# Substitutions in a minibinder against the bacterial damage-inducible protein DinB

Target, DinB: MISPSYCQQMAAYNQHLNQQIIAVCHTLSQVELDRDRGAFFGSIQATLNHLYFGDRIWLGRFQRQPYHAPNLGHELFTQFAEYCQARQDCDDQILSWAHDLTDDWLSQDLEYHSPLYQQTIIRPQWFLVTHLFNHQTHHRGQITTLLSQLGLDVGVTDLPWVVSPLR

Starting binder: QAYNDGNLSDEELYKKVHEAMKAEEGENDLETVEEYKVEIINSEKDEKVLKELARFYGISLEGAKKLVKIVKMLRV

In silico complex, binder last:
Amino acid sequence: MISPSYCQQMAAYNQHLNQQIIAVCHTLSQVELDRDRGAFFGSIQATLNHLYFGDRIWLGRFQRQPYHAPNLGHELFTQFAEYCQARQDCDDQILSWAHDLTDDWLSQDLEYHSPLYQQTIIRPQWFLVTHLFNHQTHHRGQITTLLSQLGLDVGVTDLPWVVSPLR
Amino acid sequence: QAYNDGNLSDEELYKKVHEAMKAEEGENDLETVEEYKVEIINSEKDEKVLKELARFYGISLEGAKKLVKIVKMLRV
């Protein structure tokens, strides 16, 4: 299973990449961020909203403090500045949460309700934390692709150059 | 038919549709329910298909458009 140090490094990687993406997205107007570009969620802003929503849902499950969004749609943030503040706050909370993880906690099962499947799911916490980081990387890949198609480069994304390994 | 689903929350709308999926295929056929979810997402490409889906689930066309977004967003 994954280790607490792995989780801390992936949390730091998440924060760094989100900051790189935000820096580039600041060069776009809200109209450009909202434009439907044919991505799975349509626009850059809607994809950013989903990424944030997923992080909040999982963090809430792991901390046993369920996240309840006012809507499930692509309109969670209609203003990029509000997204940026919420993203920064969320990334700080993910870092703090990852700092406190233990091997014992990672080895235990989590029971949660899946709205998508309308059933209770029981899985090891290490496996679901793996999913959290994979889900983040998957959707950041969608965002960086859309930005690349606009001629915008987010910079270095390679894990070994973004974070230092924990010993 | 005019359907009044504008007062349903996103979760209530999805739960209503999910129960309809189970009623059509039986309570324990989760693989078939998954196929219905894929059909919902794919209906976005064709408004005629989306209208047929809306009629099938007894929801408005706007409800069906919202349902597509809900199913996508719940993939977390």

All structures and binding effects described here are computed, and none has been measured.

## Step 1: E11->W + M73->L

In the starting binder, E11 on helix 1 only grazes target L72, while M73 on helix 4 lies among target F41, H50, F53, G73 and H74. With both replaced, the modelled interface deteriorates, and the starting sequence remains the working design.

The tryptophan rests against target L72 and P115, but the leucine reaches only L72 and G73, giving up the aromatic side chains that surround the methionine. A shorter, branched residue probably fits that space less well, although the paired substitutions cannot be judged separately.

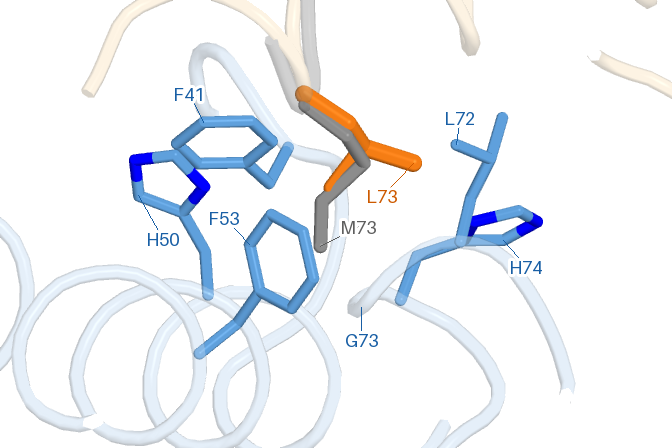
Binder M73->L, with the old side chain in gray, the new one in orange, and target F41, H50, F53, L72, G73 and H74 in blue. Throughout, dashed lines are the polar contacts of just the one model drawn; only those that persist from model to model count as bonds in the text.

## Step 2: V76->H

V76, the binder's last residue, sets its side chain against target F53, G54 and I57, while its backbone hydrogen bonds to target W58 and H131. Histidine here makes the modelled interface deteriorate sharply, so valine stays.

The variant cannot be placed reliably on the target, leaving no new contacts to interpret. A larger, polar ring is likely a poor match for a site that suits a compact hydrocarbon, and displacing the residue would also strain its backbone hydrogen bonds.

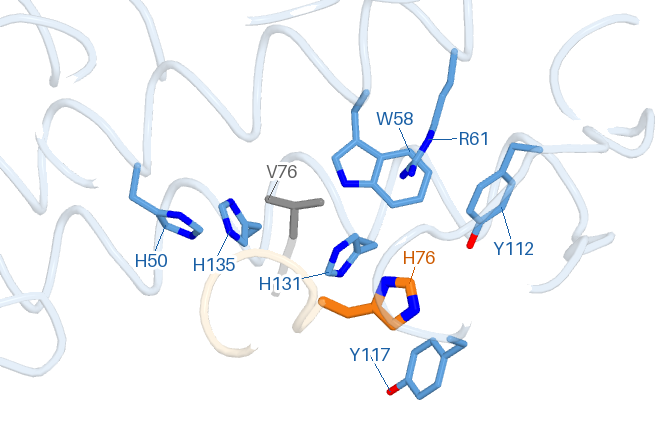
Binder V76->H, laid onto the working design's pose, with target H50, W58, R61, H131 and H135 among the residues drawn.

## Step 3: M73->S

Binder M73 now changes alone, with serine replacing the long side chain that meets target F41, H50, F53, G73 and H74. The modelled interface deteriorates severely, and the substitution is dropped.

No dependable binding arrangement emerges. Serine is presumably too short to span the distance from helix 4 to the target's rings, and it offers almost no nonpolar surface to bury against them.

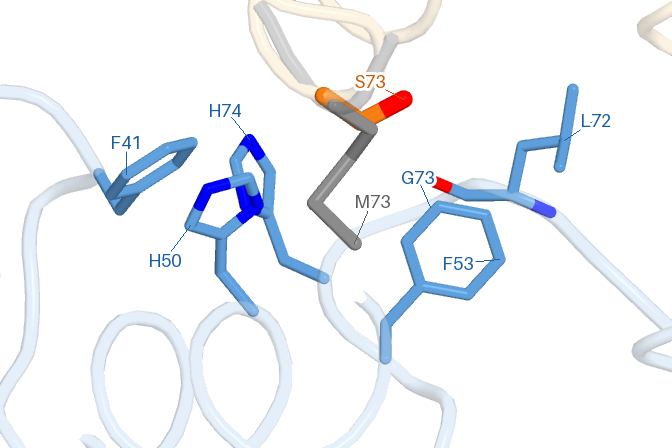
Binder M73->S, superimposed on the working design's pose, beside target F41, H50, F53, L72, G73 and H74.

## Step 4: K37->I

K37, on binder helix 2, leans against target L116 and hydrogen bonds to its backbone. With isoleucine in its place the modelled interface improves greatly, and this variant becomes the working design.

I37 gives up the hydrogen bond but contacts both L116 and Y117 of the target. Elsewhere, the backbone of binder N28 gains a hydrogen bond to target Q119, and binder R75 settles against L116. The likely explanation is that the leucine and tyrosine of this target loop favor a hydrophobic partner, which can be buried without the cost of stripping water from a charge.

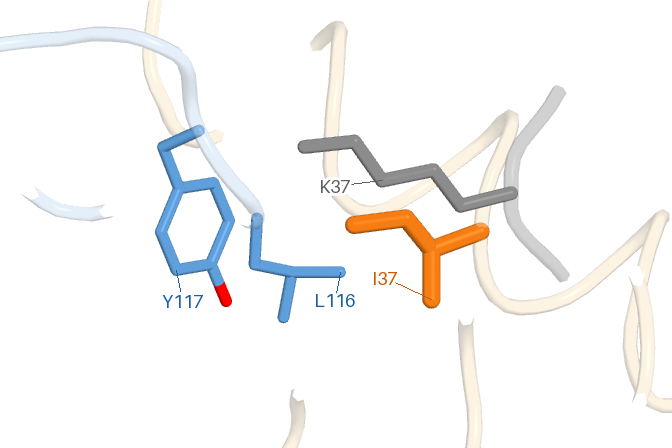
Binder K37->I next to target L116 and Y117.

## Step 5: D10->L + K72->V

D10, on binder helix 1, touches target L72 and hydrogen bonds to the backbone of L72 and G73. Binder K72, on helix 4, lies along target F40 and F41 and hydrogen bonds to the F40 backbone. Replacing both causes a large deterioration in the modelled interface, and neither change is kept.

The prediction gives no trustworthy placement for this variant. Neither new side chain can form a hydrogen bond, so the binder may lose its hold on separate target loops at once. How much each substitution contributes is unresolved.

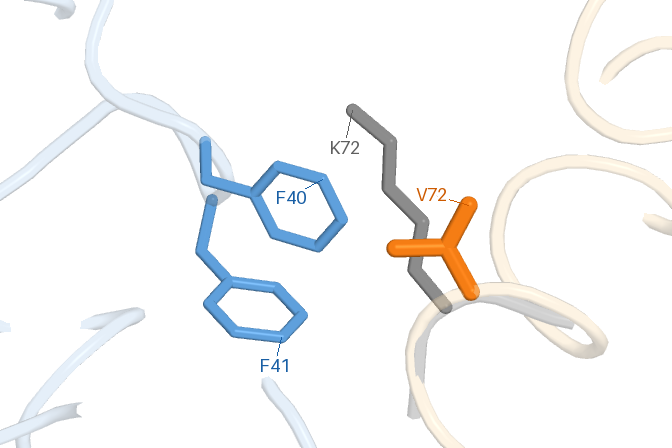
Binder K72->V with target F40 and F41.

## Step 6: Y14->L

Y14, on binder helix 1, contacts target L116 and hydrogen bonds to its backbone. The modelled interface improves with leucine, which joins I37 in the working design.

L14 itself only brushes target P115, L116 and Q118. Around it, binder H18 gains a hydrogen bond to the L116 backbone and a contact with Y117, and binder K69 forms a salt bridge with target E75, though binder L74 loses touch with P115. The benefit may be indirect, with the smaller side chain letting H18, one helical turn away, take over the tyrosine's hydrogen bond.

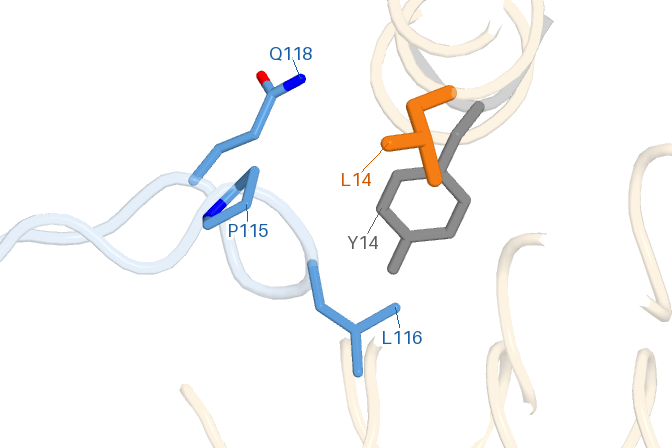
Binder Y14->L near target P115, L116 and Q118.

## Step 7: M73->Q

In the working design, binder M73 now contacts target N49, H50, F53 and L72, and its backbone hydrogen bonds to H50. Glutamine leaves the modelled interface about level, and methionine is retained.

Q73 hydrogen bonds to H50 and still lies against F53. Binder L74 regains target P115, while binder D10 loses target N71 and binder K69 loses target G73 and E75. Glutamine has roughly methionine's length and flexibility, so the contrast with serine suggests that reach matters more here than strict hydrophobicity.

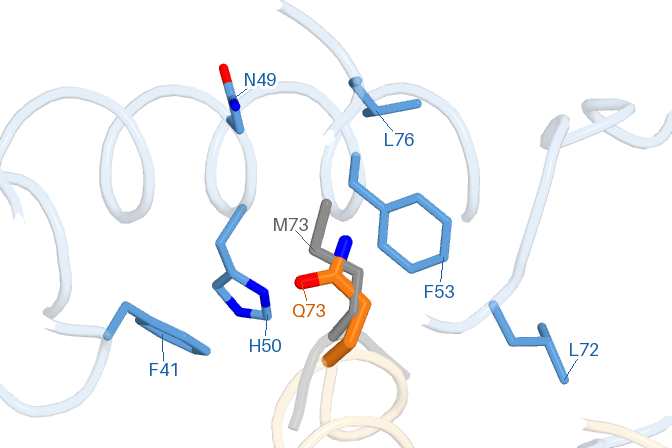
Binder M73->Q among target F41, N49, H50, F53, L72 and L76.

## Step 8: V76->Q

Glutamine next replaces the binder's terminal valine, which nestles against target F53, G54 and I57 with its backbone bonded to W58 and H131. The modelled interface deteriorates steeply, and the working design keeps V76.

The binder's position becomes uncertain. As with histidine, a longer and more polar side chain probably cannot sit against this nonpolar stretch of target helix while the backbone keeps its hydrogen bonds.

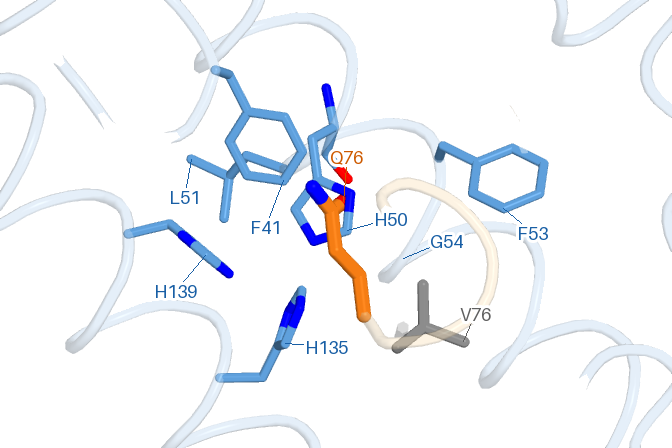
Binder V76->Q, overlaid on the working design's pose, with target residues including H50, F53, G54 and H135.

## Step 9: N28->Y

N28 sits in the binder loop before helix 2 and hydrogen bonds through its backbone to target Q119. With tyrosine there, the modelled interface is essentially unchanged, and the substitution is not carried forward.

Y28 makes no persistent contact with the target. The ring apparently finds nothing to lie against, and the backbone bond to Q119 seems to contribute little by itself.

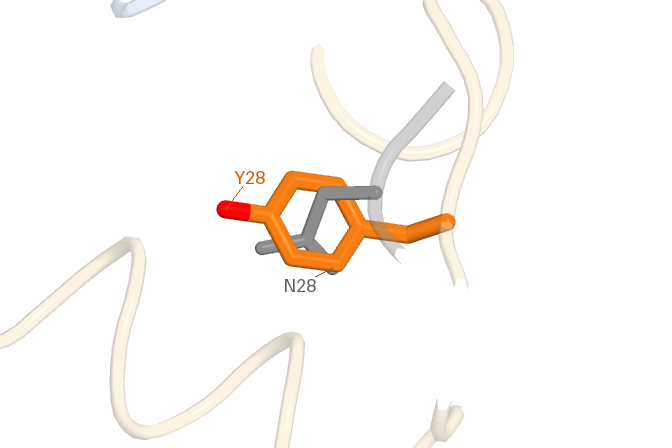
Binder N28->Y, with no target residue near enough to be drawn.

## Step 10: L30->Y

L30, on binder helix 2, touches target Y117 and Q119. Exchanging it for tyrosine makes no appreciable difference to the modelled interface, so leucine remains.

Y30 keeps only the Y117 contact. Binder H18 loses its own contact with Y117, while binder K66 picks up target H74. The site seems to have room for a ring without rewarding the extra bulk.

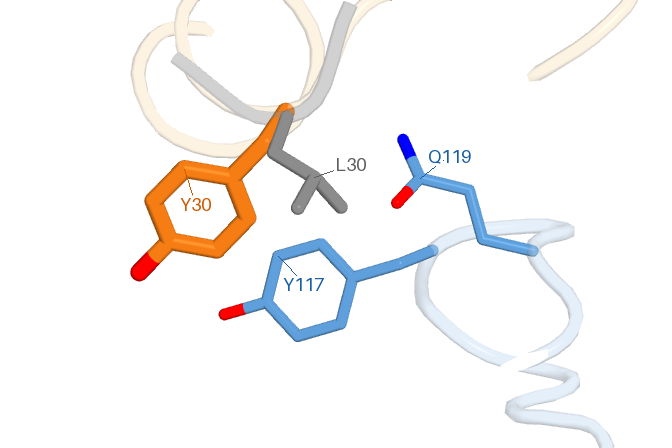
Binder L30->Y beside target Y117 and Q119.

## Step 11: L30->T + M73->K

This step changes binder L30, which rests on target Y117 and Q119, together with binder M73, which meets target N49, H50, F53 and L72. The modelled interface deteriorates, and both substitutions are set aside.

T30 holds on to Y117 and hydrogen bonds to Q119. K73 touches F53 and L72 and bonds to the backbone of target L72 and H74, but no longer engages N49 or H50. Binder K69 also loses its salt bridge. Lysine has the length for this site, but its charge may draw it away from H50 toward backbone carbonyls. A cost from the threonine cannot be excluded.

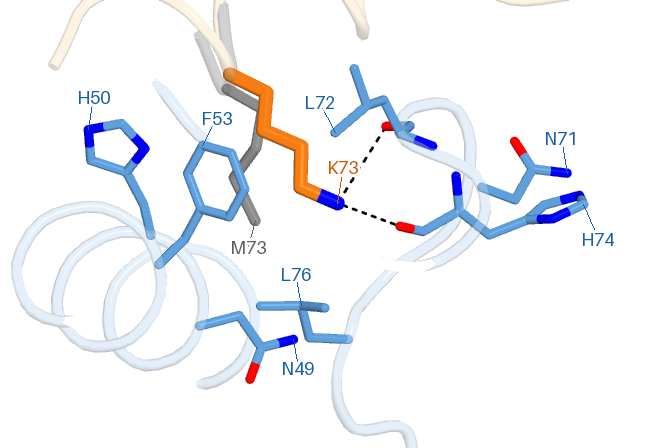
Binder M73->K with target residues including N49, H50, F53, L72 and H74.

## Step 12: V76->E

Glutamate puts a negative side chain where binder V76 meets target F53, G54 and I57. The result is a severe deterioration of the modelled interface, and valine again stays.

There is no reliable bound structure to inspect. Burying a carboxylate against nonpolar residues should be costly, but histidine and glutamine fare badly too, so the shared problem is more likely size or polarity than charge alone.

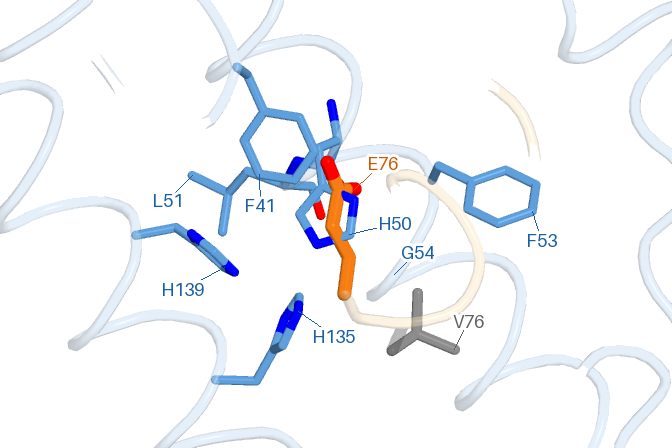
Binder V76->E, placed on the working design's pose, with target residues including H50, F53, G54 and H135.

## Step 13: K66->S

K66, on binder helix 4, lies against target G73. When it is shortened to serine, the modelled interface holds roughly steady, and the working design is left as it is.

S66 only skims G73. Binder K69 loses its salt bridge to target E75, and binder K72 its contact with target F41. Neither those interactions nor the long side chain at position 66 appears essential.

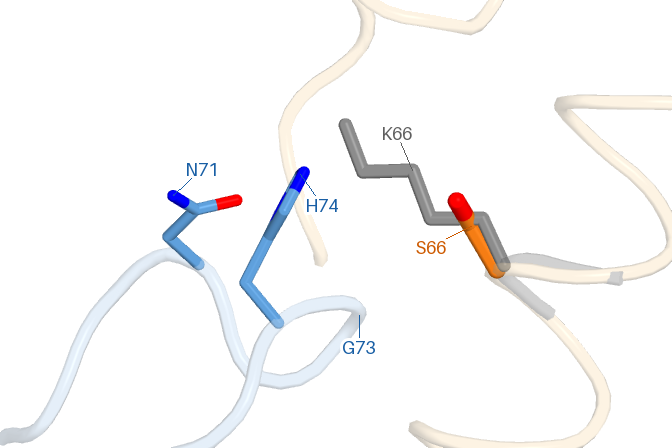
Binder K66->S near target N71, G73 and H74.

## Step 14: K72->A

Binder K72 changes alone this time, losing the side chain that runs along target F40 and F41 and hydrogen bonds to the F40 backbone. The modelled interface deteriorates greatly, so lysine is kept.

A72 makes only glancing contact with target F41 and H50. Contacts shift elsewhere too: binder D10 trades its bond to the target L72 backbone for one to H74, and binder H18 leaves target Y117. Lysine probably suits this site because its hydrocarbon stem covers F40 while its amino group reaches the backbone. Valine also lacks that combination, consistent with step 5.

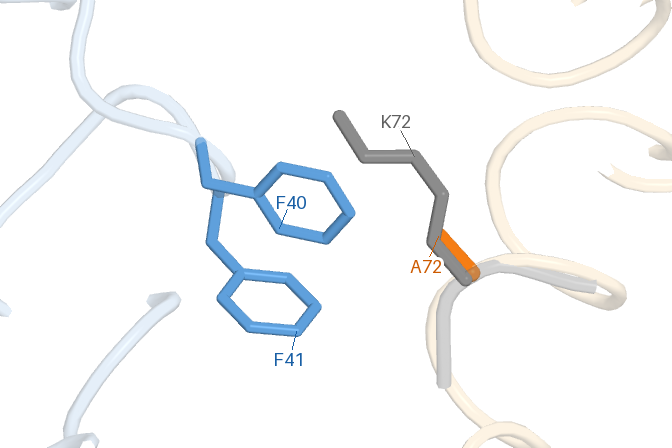
Binder K72->A beside target F40 and F41.

## Step 15: K69->L

K69, on binder helix 4, contacts target G73 and H74 and forms a salt bridge with E75. Leucine causes the modelled interface to deteriorate and is not adopted.

L69 touches only G73. It is tempting to blame the missing salt bridge, but that disappears without penalty in steps 7 and 13. A flexible, polar side chain may simply suit this polar stretch of loop better, though the contacts do not settle the question.

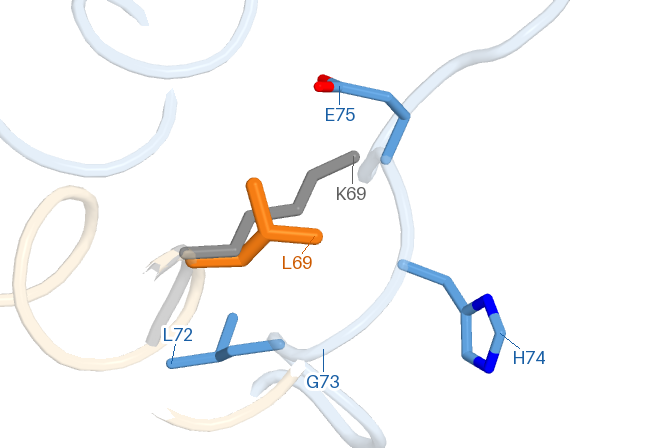
Binder K69->L with target L72, G73, H74 and E75.

## Step 16: N28->L + K66->R

These substitutions affect binder N28, whose backbone bonds to target Q119, and binder K66, which touches target G73. Together they improve the modelled interface, and both enter the working design.

L28 preserves the backbone bond, and R66 only grazes target N71 and G73. Binder V76 gains a contact with target W58, while binder K69 loses its salt bridge and binder K72 loses target F41. A snugger fit at the terminus could contribute, but the local contacts do not explain the gain, and neither substitution can be credited alone.

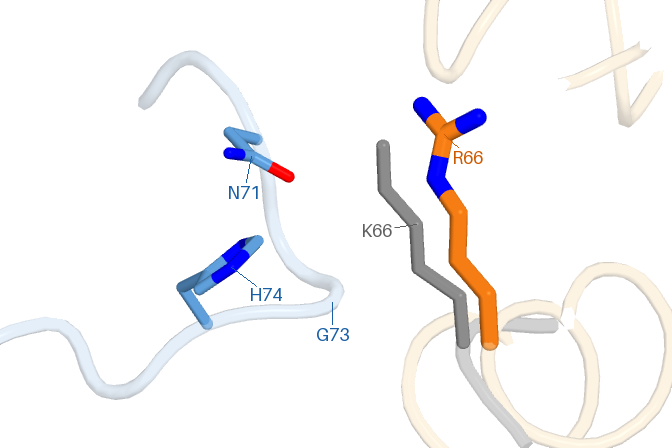
Binder K66->R near target N71, G73 and H74.

## Step 17: E34->K

E34, on binder helix 2, hydrogen bonds to target Y117, and lysine reverses its charge. The modelled interface deteriorates, so glutamate stays.

K34 lies against Y117 without a hydrogen bond. Binder H18 and I37 both lose contact with that tyrosine, and binder L28 loses its bond to target Q119. The glutamate likely accepts a hydrogen bond from the tyrosine hydroxyl, holding the ring where other binder residues can gather around it.

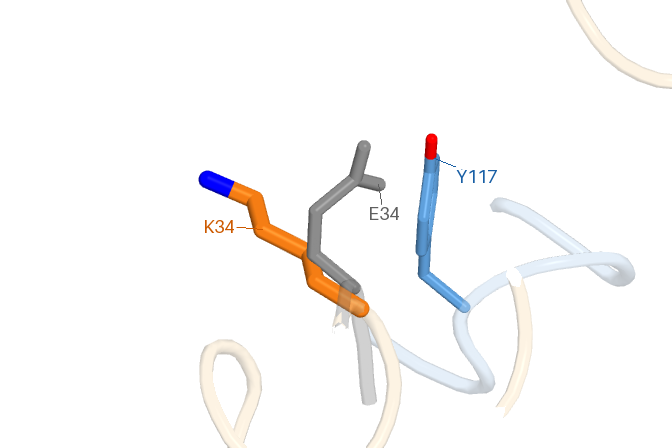
Binder E34->K next to target Y117.

## The design with Y14->L + N28->L + K37->I + K66->R

The best design of the series is the working design from step 16, whose modelled interface is greatly improved over the start and is predicted with confidence.

Final binder: QAYNDGNLSDEELLKKVHEAMKAEEGELDLETVEEYIVEIINSEKDEKVLKELARFYGISLEGAKRLVKIVKMLRV

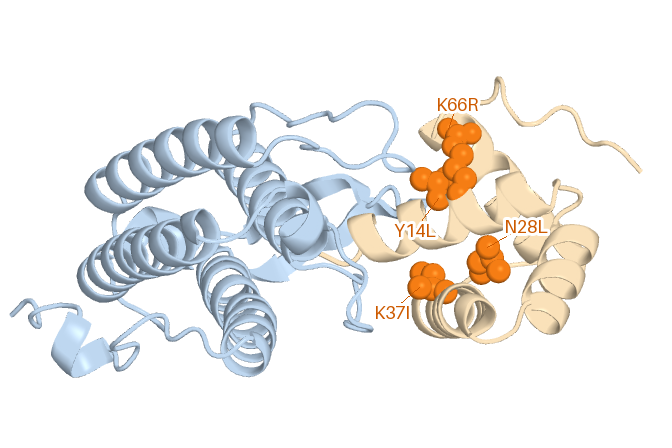
The whole final complex, with the target in pale blue, the binder in pale orange and the side chains that differ from the start as orange spheres.

## What DinB wants from a binder

The predictions favor a firm hold by the binder's C-terminal end. Valine at position 76 fits against target F53, G54, I57 and W58, with its backbone bonded to W58 and H131. Position 73 does best with a long, uncharged side chain that reaches target H50 and F53, either methionine or glutamine. Position 72 favors lysine, which both covers target F40 and bonds to its backbone.

Along target P115 to Q119, the predictions favor hydrophobic binder residues supported by well-placed hydrogen bonds: isoleucine at 37 against L116 and Y117, leucine at 14 with H18 bonded to the L116 backbone, and glutamate at 34 bonded to Y117. Binder positions 28, 30 and 66 are more tolerant, and the benefit of L28 and R66 is seen only as a pair.

The changes most clearly to avoid in the binder are larger polar or charged residues at 76 and very short ones at 72 or 73. Lysine at 34 and leucine at 69 carry smaller predicted costs. D10 is prudent to keep, although it is never replaced alone.